The target is the MG10 domain-containing protein of a Verrucomicrobiota bacterium, a bacterial alpha-2-macroglobulin, and the sequence used here may cover only one domain of it. The site is formed by β-strands and neighbouring loops. It mixes hydrophobic residues, including Val56, Leu58, Val91, Phe93, Phe115 and Phe121, with the basic residues Arg86, Arg89, Arg128, Lys131 and Arg133.

Target sequence: MFPGCCEALKNGLEVYREILGKNNEAASRTKLGEPLHVRIHVRSLQREPITNVAIVDLLPGGFEVVDSSVRTGAGSTPGVDYVDVREDRAVFFVTAPTNALEIDYQIKSDNRGNFIVPPVFAASMYDRNVKGRGVGGKITVTE

The binder is a 112-residue nanobody, numbered sequentially along its chain and not by an antibody scheme.

Starting binder sequence: EVQLVESGGGLVQAGGSLRLSCVASGIDVDLSFLAWYRQPPGNERDWVATILFDDTIYADSVKGRFTVSRDNAKNTLYLQMNSLEPEDTATYYCWDVMRDIWGQGTLVTVSS

Structure prediction before any mutation:
Amino acid sequence: MFPGCCEALKNGLEVYREILGKNNEAASRTKLGEPLHVRIHVRSLQREPITNVAIVDLLPGGFEVVDSSVRTGAGSTPGVDYVDVREDRAVFFVTAPTNALEIDYQIKSDNRGNFIVPPVFAASMYDRNVKGRGVGGKITVTE
Amino acid sequence: EVQLVESGGGLVQAGGSLRLSCVASGIDVDLSFLAWYRQPPGNERDWVATILFDDTIYADSVKGRFTVSRDNAKNTLYLQMNSLEPEDTATYYCWDVMRDIWGQGTLVTVSS
């Protein structure tokens, strides 16, 4: 057991991510081209909401964002100010409420293999001491 | 213009060590969300480590063997790689996560 090496970081912000397959069940395996749902939860651990928070979700290798899931889903979520999706990561600019904000989007892979899932990160753009980090994982993509 | 330039790759025997450098221009390495990634031959890029301010975290496969550090005076990010294994063979990339700027990569080959 490695306490502290793989644990979440909660310094003013709490962030965690679920990767969900069919029927919203937790998934560590999927088939080529089959979408996975990424559900991110973020909240302020302070007395007030925290504005100007960047949530950074690094995509596992071989995966890409399903673009429509961002435009009509995560980008329309109240509390999400802006979304910046690139080949290897998605960034969500939010106000983190004292009760959780939930962001959903989808990813898929056209590459089979075993892929590392980096942790999700959240940080205040104005106070470097205000940050959170979830836990990482692995996803296997089969034919 | 933002540029990241990796260097320090080469051929090394298993059990050996290398230190990679990522020299940055147009950004300050101590204020940027930076990452090391690697691409084994014929495979996708894999996450190795990230650094954001004082928070550095590693992929499980390299934890305890690899160390990220910065030299702010030289505006350089380092990856110290110890106890190298043949599975560490890859092209290693430095990445500015927020700006989405990649370096050109440096090849590390670990022979058995």
């Amino acid at each position: 057991m490695f306490p502290g090496c793989c644990e979440a970081l909660k310094n003013g912000l709490e962030v965690y991510r679920e990767i969900l397959g069919k029927n919203n069940e937790a998934a560590s395996r999927t088939k080529l081209g089959e979408p996975l749902h990424v559900r991110i939860h973020v909240r302020s651990l302070q007395r007030e909401p925290i504005t100007n928070v960047a949530i950074v979700d690094l995509l596992p290798g071989g995966f890409e964002v399903v673009d429509s899931s961002v435009r009509t889903g995560a980008g329309s979520t109240p509390g999400v100010d802006y979304v910046d999706v690139r080949e290897d990561r998605a960034v969500f600019f939010v106000t983190a409420p004292t009760n959780a904000l939930e962001i959903d989007y989808q990813i898929k892979s056209d590459n089979r293999g075993n892929f590392i899932v980096p942790p999700v990160f959240a940080a205040s753009m104005y106070d470097r001491n205000v940050k959170g980090r979830g836990v990482g994982g692995k996803i296997t993509v089969t034919e | 213009e933002v540029q990241l330039v990796e260097s320090g790759g080469g051929l090394v025997q298993a059990g050996g060590s290398l230190r990679l450098s990522c020299v940055a221009s147009g950004i300050d390495v101590d204020l940027s969300f930076l990452a090391w990634y690697r691409q084994p031959p014929g495979n996708e890029r894999d996450w190795v480590a990230t650094i954001l301010f004082d928070d550095t975290i590693y992929a499980d496969s390299v934890k305890g063997r690899f160390t990220v550090s910065r030299d702010n005076a030289k505006n350089t990010l380092y990856l110290q790689m110890n106890s190298l294994e043949p599975e560490d063979t890859a092209t290693y990339y430095c990445w500015d996560v927020m700006r989405d700027i990649w370096g050109q990569g440096t090849l590390v080959t670990v022979s058995s």

All structures here are computed, and the effect of each mutation is inferred from the predicted interface, with nothing measured. Every mutant is compared with the parent sequence, meaning the best design up to that point.

In the starting model, the binder's CDR3 lies against the target's Leu58 and the stretch from Arg86 to Phe93. CDR2 faces the target's Phe121, Arg128, Lys131 and Arg133, and Phe33 of CDR1 rests on the target's Val56 and Phe121. The framework also takes part, with Glu44 against the target's Gly62 and Phe115, Trp47 against Ile116, Pro118 and Pro119, Lys63 against Cys5, and Trp102 against Asp88.

The first mutant is Met98Phe, in CDR3. The methionine packs against the target's Val91 and Phe93, and its backbone forms a hydrogen bond with the target's Arg89. Under Met98Phe, the predicted affinity moves downward. The backbone bond survives, but the ring settles on the target's Ala54 and Val56 instead, and the binder's Asp30 picks up a salt bridge with the target's Arg128. A rigid ring probably cannot follow the flexible methionine to Val91 and Phe93, and the new contacts do not appear to compensate.

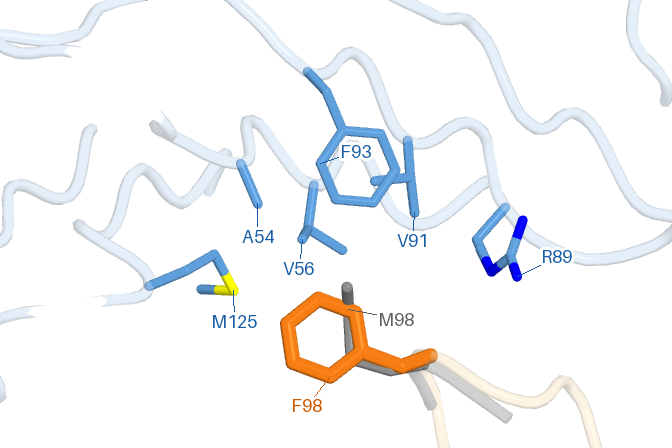
Met98Phe with the old side chain in gray, the new one in orange and the target's Ala54, Val56, Arg89, Val91, Phe93 and Met125 in blue. The close-ups each come from a single predicted structure, whose polar contacts are dashed; the text counts only contacts that most of the models share.

Trp95His changes a CDR3 residue that sits against the target's Leu58, Asp88 and Arg89. Against the parent sequence, this mutant likely loses on binding by a wide margin. The nanobody adopts a different pose, in which the histidine only grazes the target's Arg128 and Lys131. The broad indole can cover both a leucine and the aliphatic part of an arginine, and the smaller, more polar imidazole seems unable to hold CDR3 there.

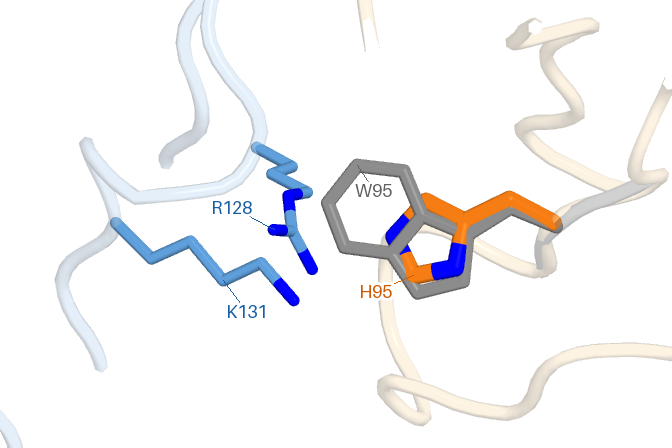
Trp95His in superposed models, with the target's Arg128 and Lys131.

In CDR2, Asp54Pro replaces an aspartate that forms a salt bridge with the target's Lys131. The substitution sharply reduces predicted affinity for the target. The proline ends up against the target's Asp84. The binder also loses the contact of Phe53 with the target's Arg128, that of Met98 with Val91, and the hydrogen bond from Lys63 to the Cys5 backbone. Removing the charge and constraining the loop could both contribute, and this mutant cannot separate the two.

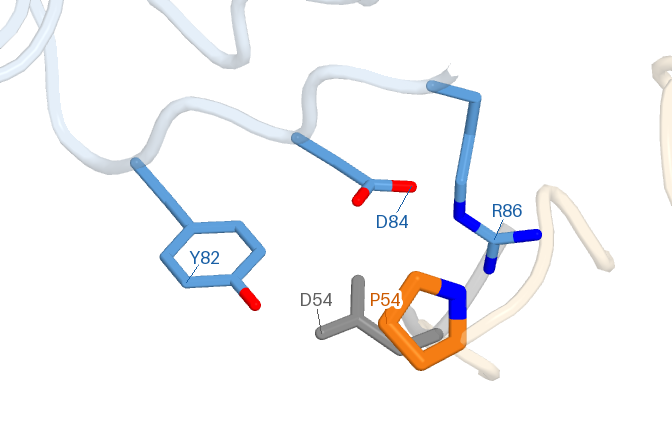
Asp54Pro in superposed models, with the target's Tyr82, Asp84 and Arg86.

Ile57Glu puts a charge on a CDR2 position that packs against the target's Phe121 and Arg133. With this mutation, the parent sequence is expected to remain much the better binder. The mutant has no reliable pose, so its contacts cannot be read. A glutamate might seem a natural partner for the arginine, but the position also borders an aromatic ring, where a partly buried carboxylate would probably be costly.

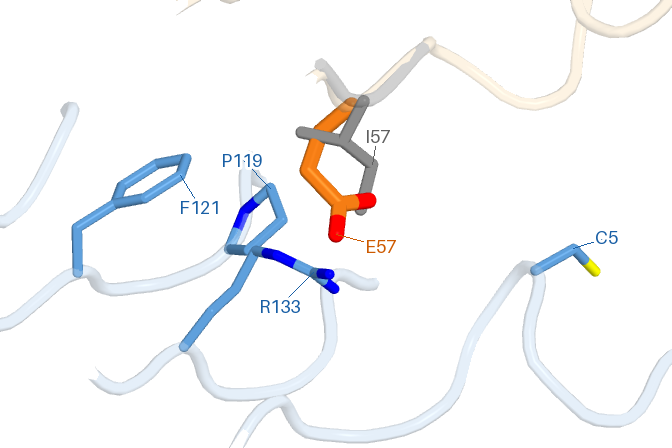
Ile57Glu superposed on the parent complex, with the target's Cys5, Pro119, Phe121 and Arg133.

Met98Ala trims the CDR3 side chain that reaches the target's Val91 and Phe93 down to a methyl group. The outcome for engagement of the target is a large predicted loss, and the nanobody can no longer be placed with confidence. Alanine could in principle keep the backbone bond to the target's Arg89, which points to the side chain as the missing piece. Taken with the phenylalanine mutant, this suggests that the position needs hydrophobic bulk, best supplied by a long, flexible chain.

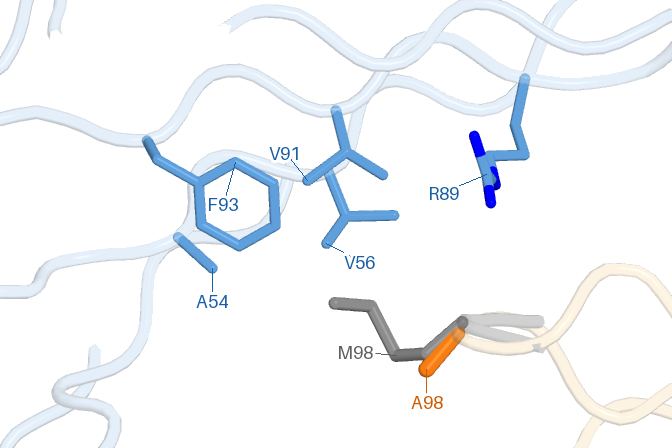
Met98Ala superposed on the parent complex, with the target's Ala54, Val56, Arg89, Val91 and Phe93.

Leu52Lys alters a CDR2 residue that only brushes the target's Ala123. Under this mutation, the modelled affinity falls steeply. No dependable pose emerges, and so light a contact does not explain so large an effect. One possibility is that the lysine brings a positive charge too near the target's Lys131. Another is that the leucine helps to shape the binder's own loop.

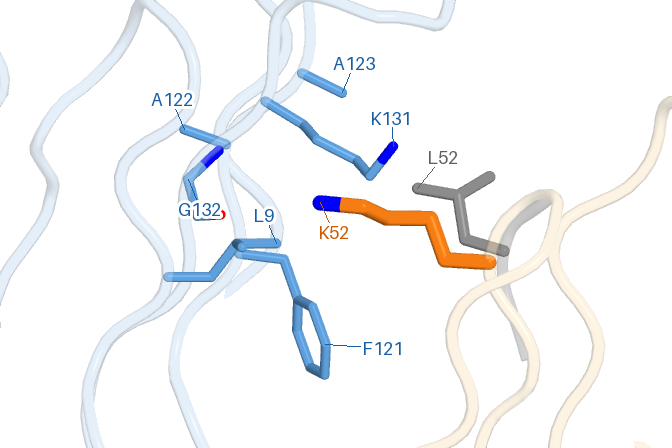
Leu52Lys superposed on the parent complex, with the target's Leu9, Phe121, Ala122, Ala123, Lys131 and Gly132.

Asp100Thr removes a CDR3 carboxylate that lies against the target's Arg86 and forms a salt bridge with it. Against the parent sequence, the mutant likely loses heavily on binding. The pose changes, leaving the threonine in only marginal contact with the target's Lys131. A neutral hydroxyl cannot replace an ion pair, and the shift suggests that the bridge to Arg86 helps to fix the nanobody's orientation.

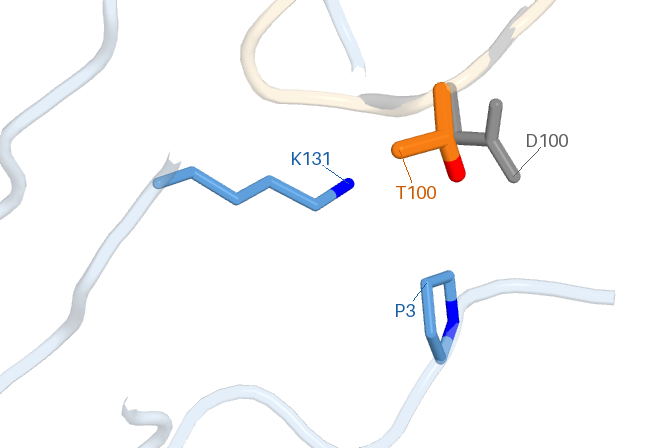
Asp100Thr in superposed models, with the target's Pro3 and Lys131.

Val97Ile adds a carbon to a CDR3 residue that packs against the target's Arg89 and hydrogen-bonds to it through the backbone. The substitution enhances predicted affinity for the target. Isoleucine keeps both interactions and also reaches the target's Leu58. Elsewhere, the binder's Ile57 gains contact with the target's Cys5, while Lys63 loses its hydrogen bond to that residue. The likely benefit is fuller hydrophobic packing at Leu58 with the backbone bond undisturbed. Val97Ile is carried into the parent sequence.

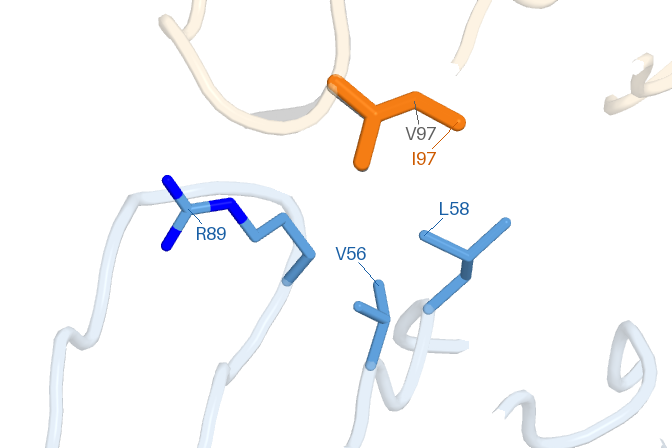
Val97Ile with the target's Val56, Leu58 and Arg89.

Ile57Tyr enlarges a CDR2 residue that, in the new parent, touches the target's Cys5, Cys6 and Arg133. With the tyrosine in place, the parent sequence is predicted to be the better binder by far. The ring packs against the target's Phe121 and Arg133, but the binder's Phe33 loses Phe121. The binder's Asp54 trades its salt bridge with the target's Lys131 for one with Arg128, and the binder's Arg70 comes close to that same positively charged arginine. The ring appears too bulky, making its own contacts at the expense of the surrounding interface.

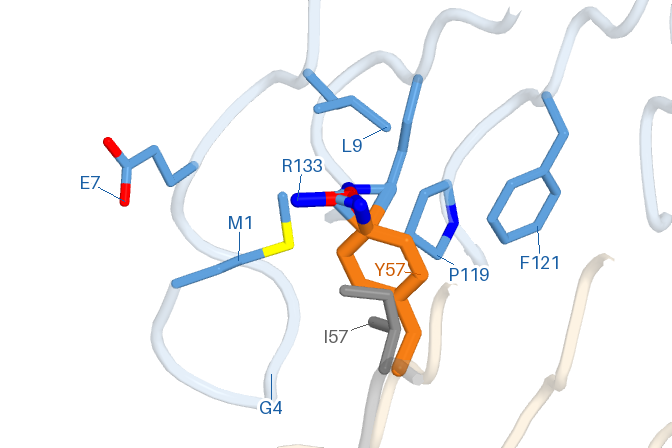
Ile57Tyr with the target's Met1, Gly4, Glu7, Leu9, Pro119, Phe121 and Arg133.

In CDR1, Asp30Trp replaces a residue at the very edge of contact with the target's Arg128. The computed outcome for engagement of the target is a large loss. The nanobody takes another pose, and the tryptophan finds no consistent partner. The contacts alone do not account for this, although the aspartate may offer a useful longer-range attraction to this basic part of the target.

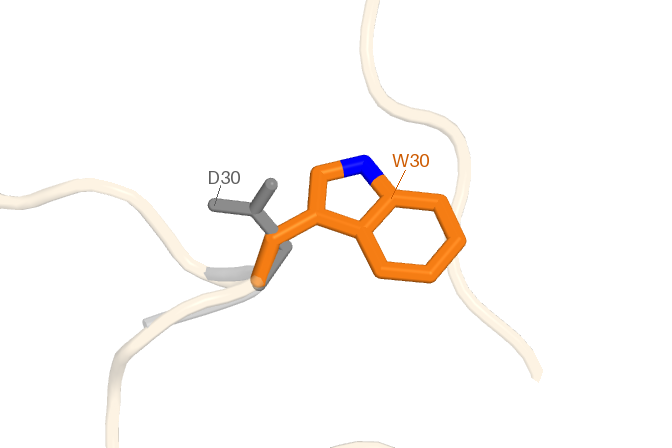
Asp30Trp in superposed models, with no target residue near enough to be drawn.

Asp55Pro changes a CDR2 aspartate that rests on the target's Leu9 and forms a salt bridge with its Arg133. Under Asp55Pro, the predicted affinity drops a long way. The resulting pose is too uncertain to interpret. Proline removes both the negative charge and the backbone amide hydrogen, so the cause could be the lost bridge, a distorted loop or both.

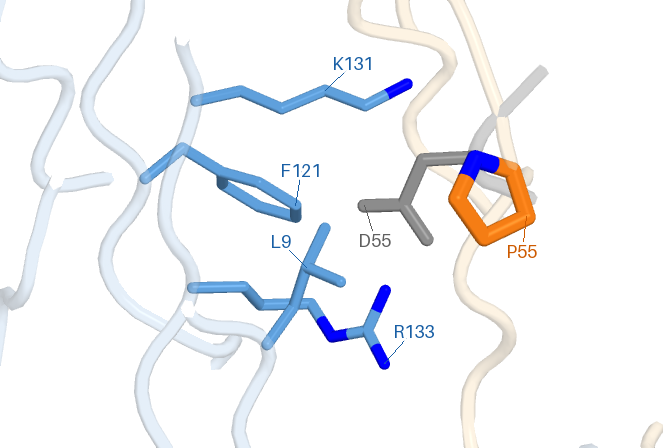
Asp55Pro with the target's Leu9, Phe121, Lys131 and Arg133.

Phe53Tyr adds a hydroxyl to the CDR2 ring that lies against the target's Arg128. Against the parent sequence, this mutant likely wins on binding. The tyrosine keeps the same partner and shows no new hydrogen bond, while the binder's Ile57 loses its contact with the target's Cys5. The contacts therefore give no clear explanation. A tyrosine may simply suit the polar surroundings of an arginine better while preserving the aromatic packing. Phe53Tyr joins Val97Ile in the parent sequence.

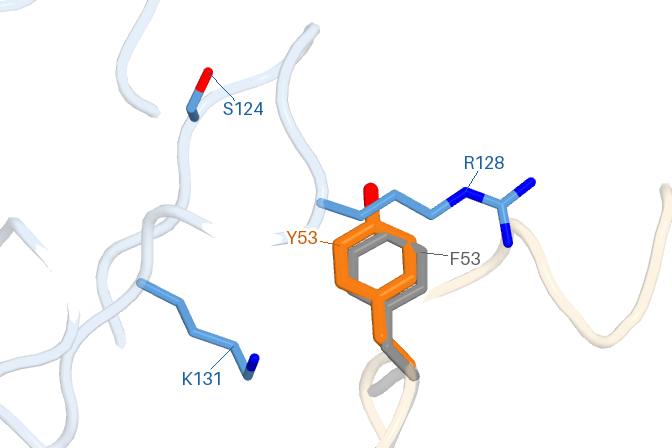
Phe53Tyr with the target's Ser124, Arg128 and Lys131.

Asp54Tyr places an aromatic ring at the CDR2 position that pairs with the target's Lys131. The substitution greatly reduces modelled affinity for the target. The tyrosine hydrogen-bonds to the target's Arg128, the binder's Leu52 gains contact with Phe121 and Lys131, and its Phe33 reaches Ala123. Meanwhile, the binder's Glu44 loses the target's Gly62, and Ile57 loses Phe121. Tyrosine and proline have little in common here beyond removing the carboxylate, so the salt bridge to Lys131 is probably what both mutants are missing.

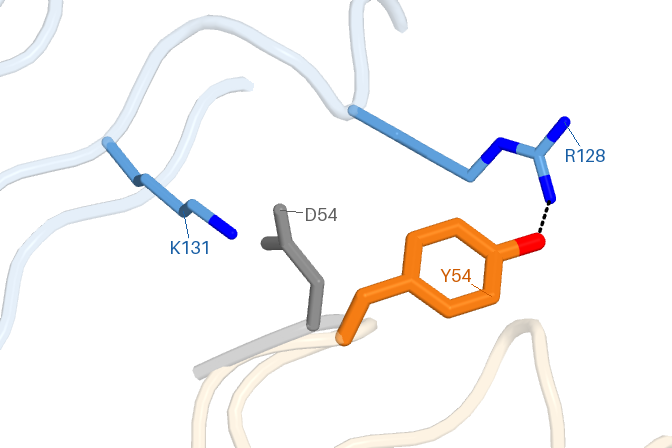
Asp54Tyr with the target's Arg128 and Lys131.

Ile97Met swaps a branched side chain for a linear one where CDR3 packs against the target's Leu58 and Arg89 and makes a backbone hydrogen bond to the arginine. With this mutation, the parent sequence is expected to be roughly matched as a binder. Methionine keeps Leu58 and the backbone bond, and packs on the target's Val56 in place of Arg89. The binder's Phe33 shifts from the target's Phe121 to Ala123, and its Leu52 gains Phe121 and Lys131. Both isoleucine and methionine reach Leu58 where valine does not, so that reach may matter more than exact shape. The parent keeps Ile97.

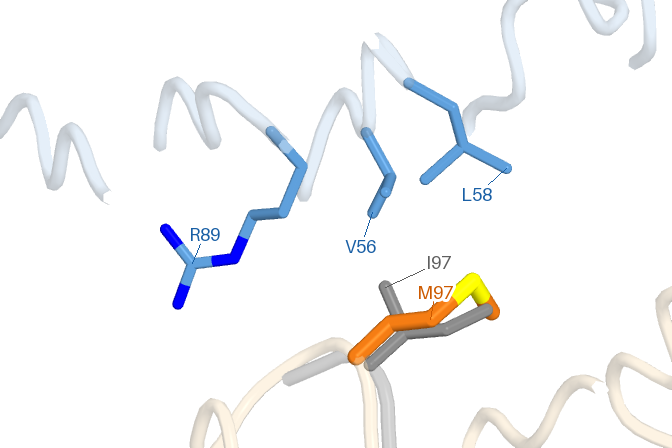
Ile97Met with the target's Val56, Leu58 and Arg89.

Ile57Val shortens the CDR2 side chain that, in the current parent, packs against the target's Phe121 and Arg133. The outcome for engagement of the target is a predicted improvement. Valine retains Arg133 and gives up Phe121, which the binder still covers with Phe33 and Thr50. No added contact at this position explains the gain. Since both glutamate and tyrosine fare much worse here, the space probably suits a compact, nonpolar residue that lets its neighbours settle. Ile57Val is carried forward.

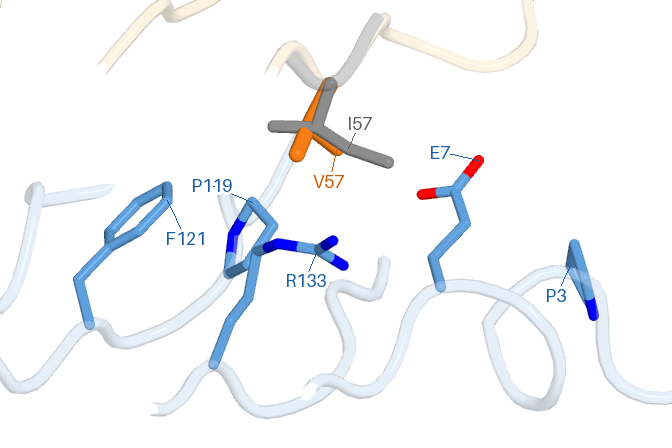
Ile57Val with the target's Pro3, Glu7, Pro119, Phe121 and Arg133.

The best design overall is Phe53Tyr/Ile57Val/Val97Ile. It has a confidently modelled interface and is predicted to bind far better than the starting nanobody.

Final binder sequence: EVQLVESGGGLVQAGGSLRLSCVASGIDVDLSFLAWYRQPPGNERDWVATILYDDTVYADSVKGRFTVSRDNAKNTLYLQMNSLEPEDTATYYCWDIMRDIWGQGTLVTVSS

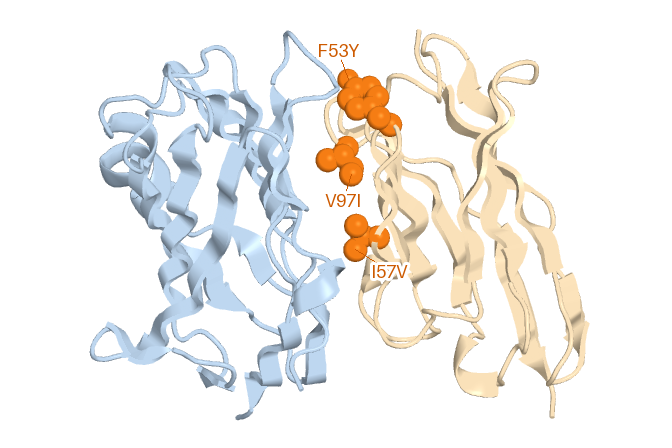
The whole final complex, with the target in pale blue, the binder in pale orange and the side chains of Tyr53, Val57 and Ile97 as orange spheres.

For this target, the predictions favor a binder that covers the hydrophobic strands and meets the basic residues with carboxylates. In CDR3, they favor tryptophan at 95 against the target's Leu58, Asp88 and Arg89, isoleucine or methionine at 97 to reach Leu58, and methionine at 98 for Val91 and Phe93. The backbone at both 97 and 98 stays hydrogen-bonded to the target's Arg89. Aspartate is preferred at binder positions 54, 55 and 100, opposite the target's Lys131, Arg133 and Arg86 respectively. CDR2 does best with tyrosine at 53 on the target's Arg128 and a small nonpolar valine at 57 beside Arg133. The binder's Phe33, Glu44, Trp47, Thr50 and Trp102 also line the interface, but no mutant tests them.

The same predictions argue against removing those aspartates, putting proline at 54 or 55, shrinking the side chains at 95 or 98, using phenylalanine at 98, and placing an acidic or bulky residue at 57. Lightly contacting positions also call for care, since lysine at 52 and tryptophan at 30 both carry large predicted costs. The changes the models reward are all conservative, adding or removing a single carbon or hydroxyl while leaving the salt bridges in place.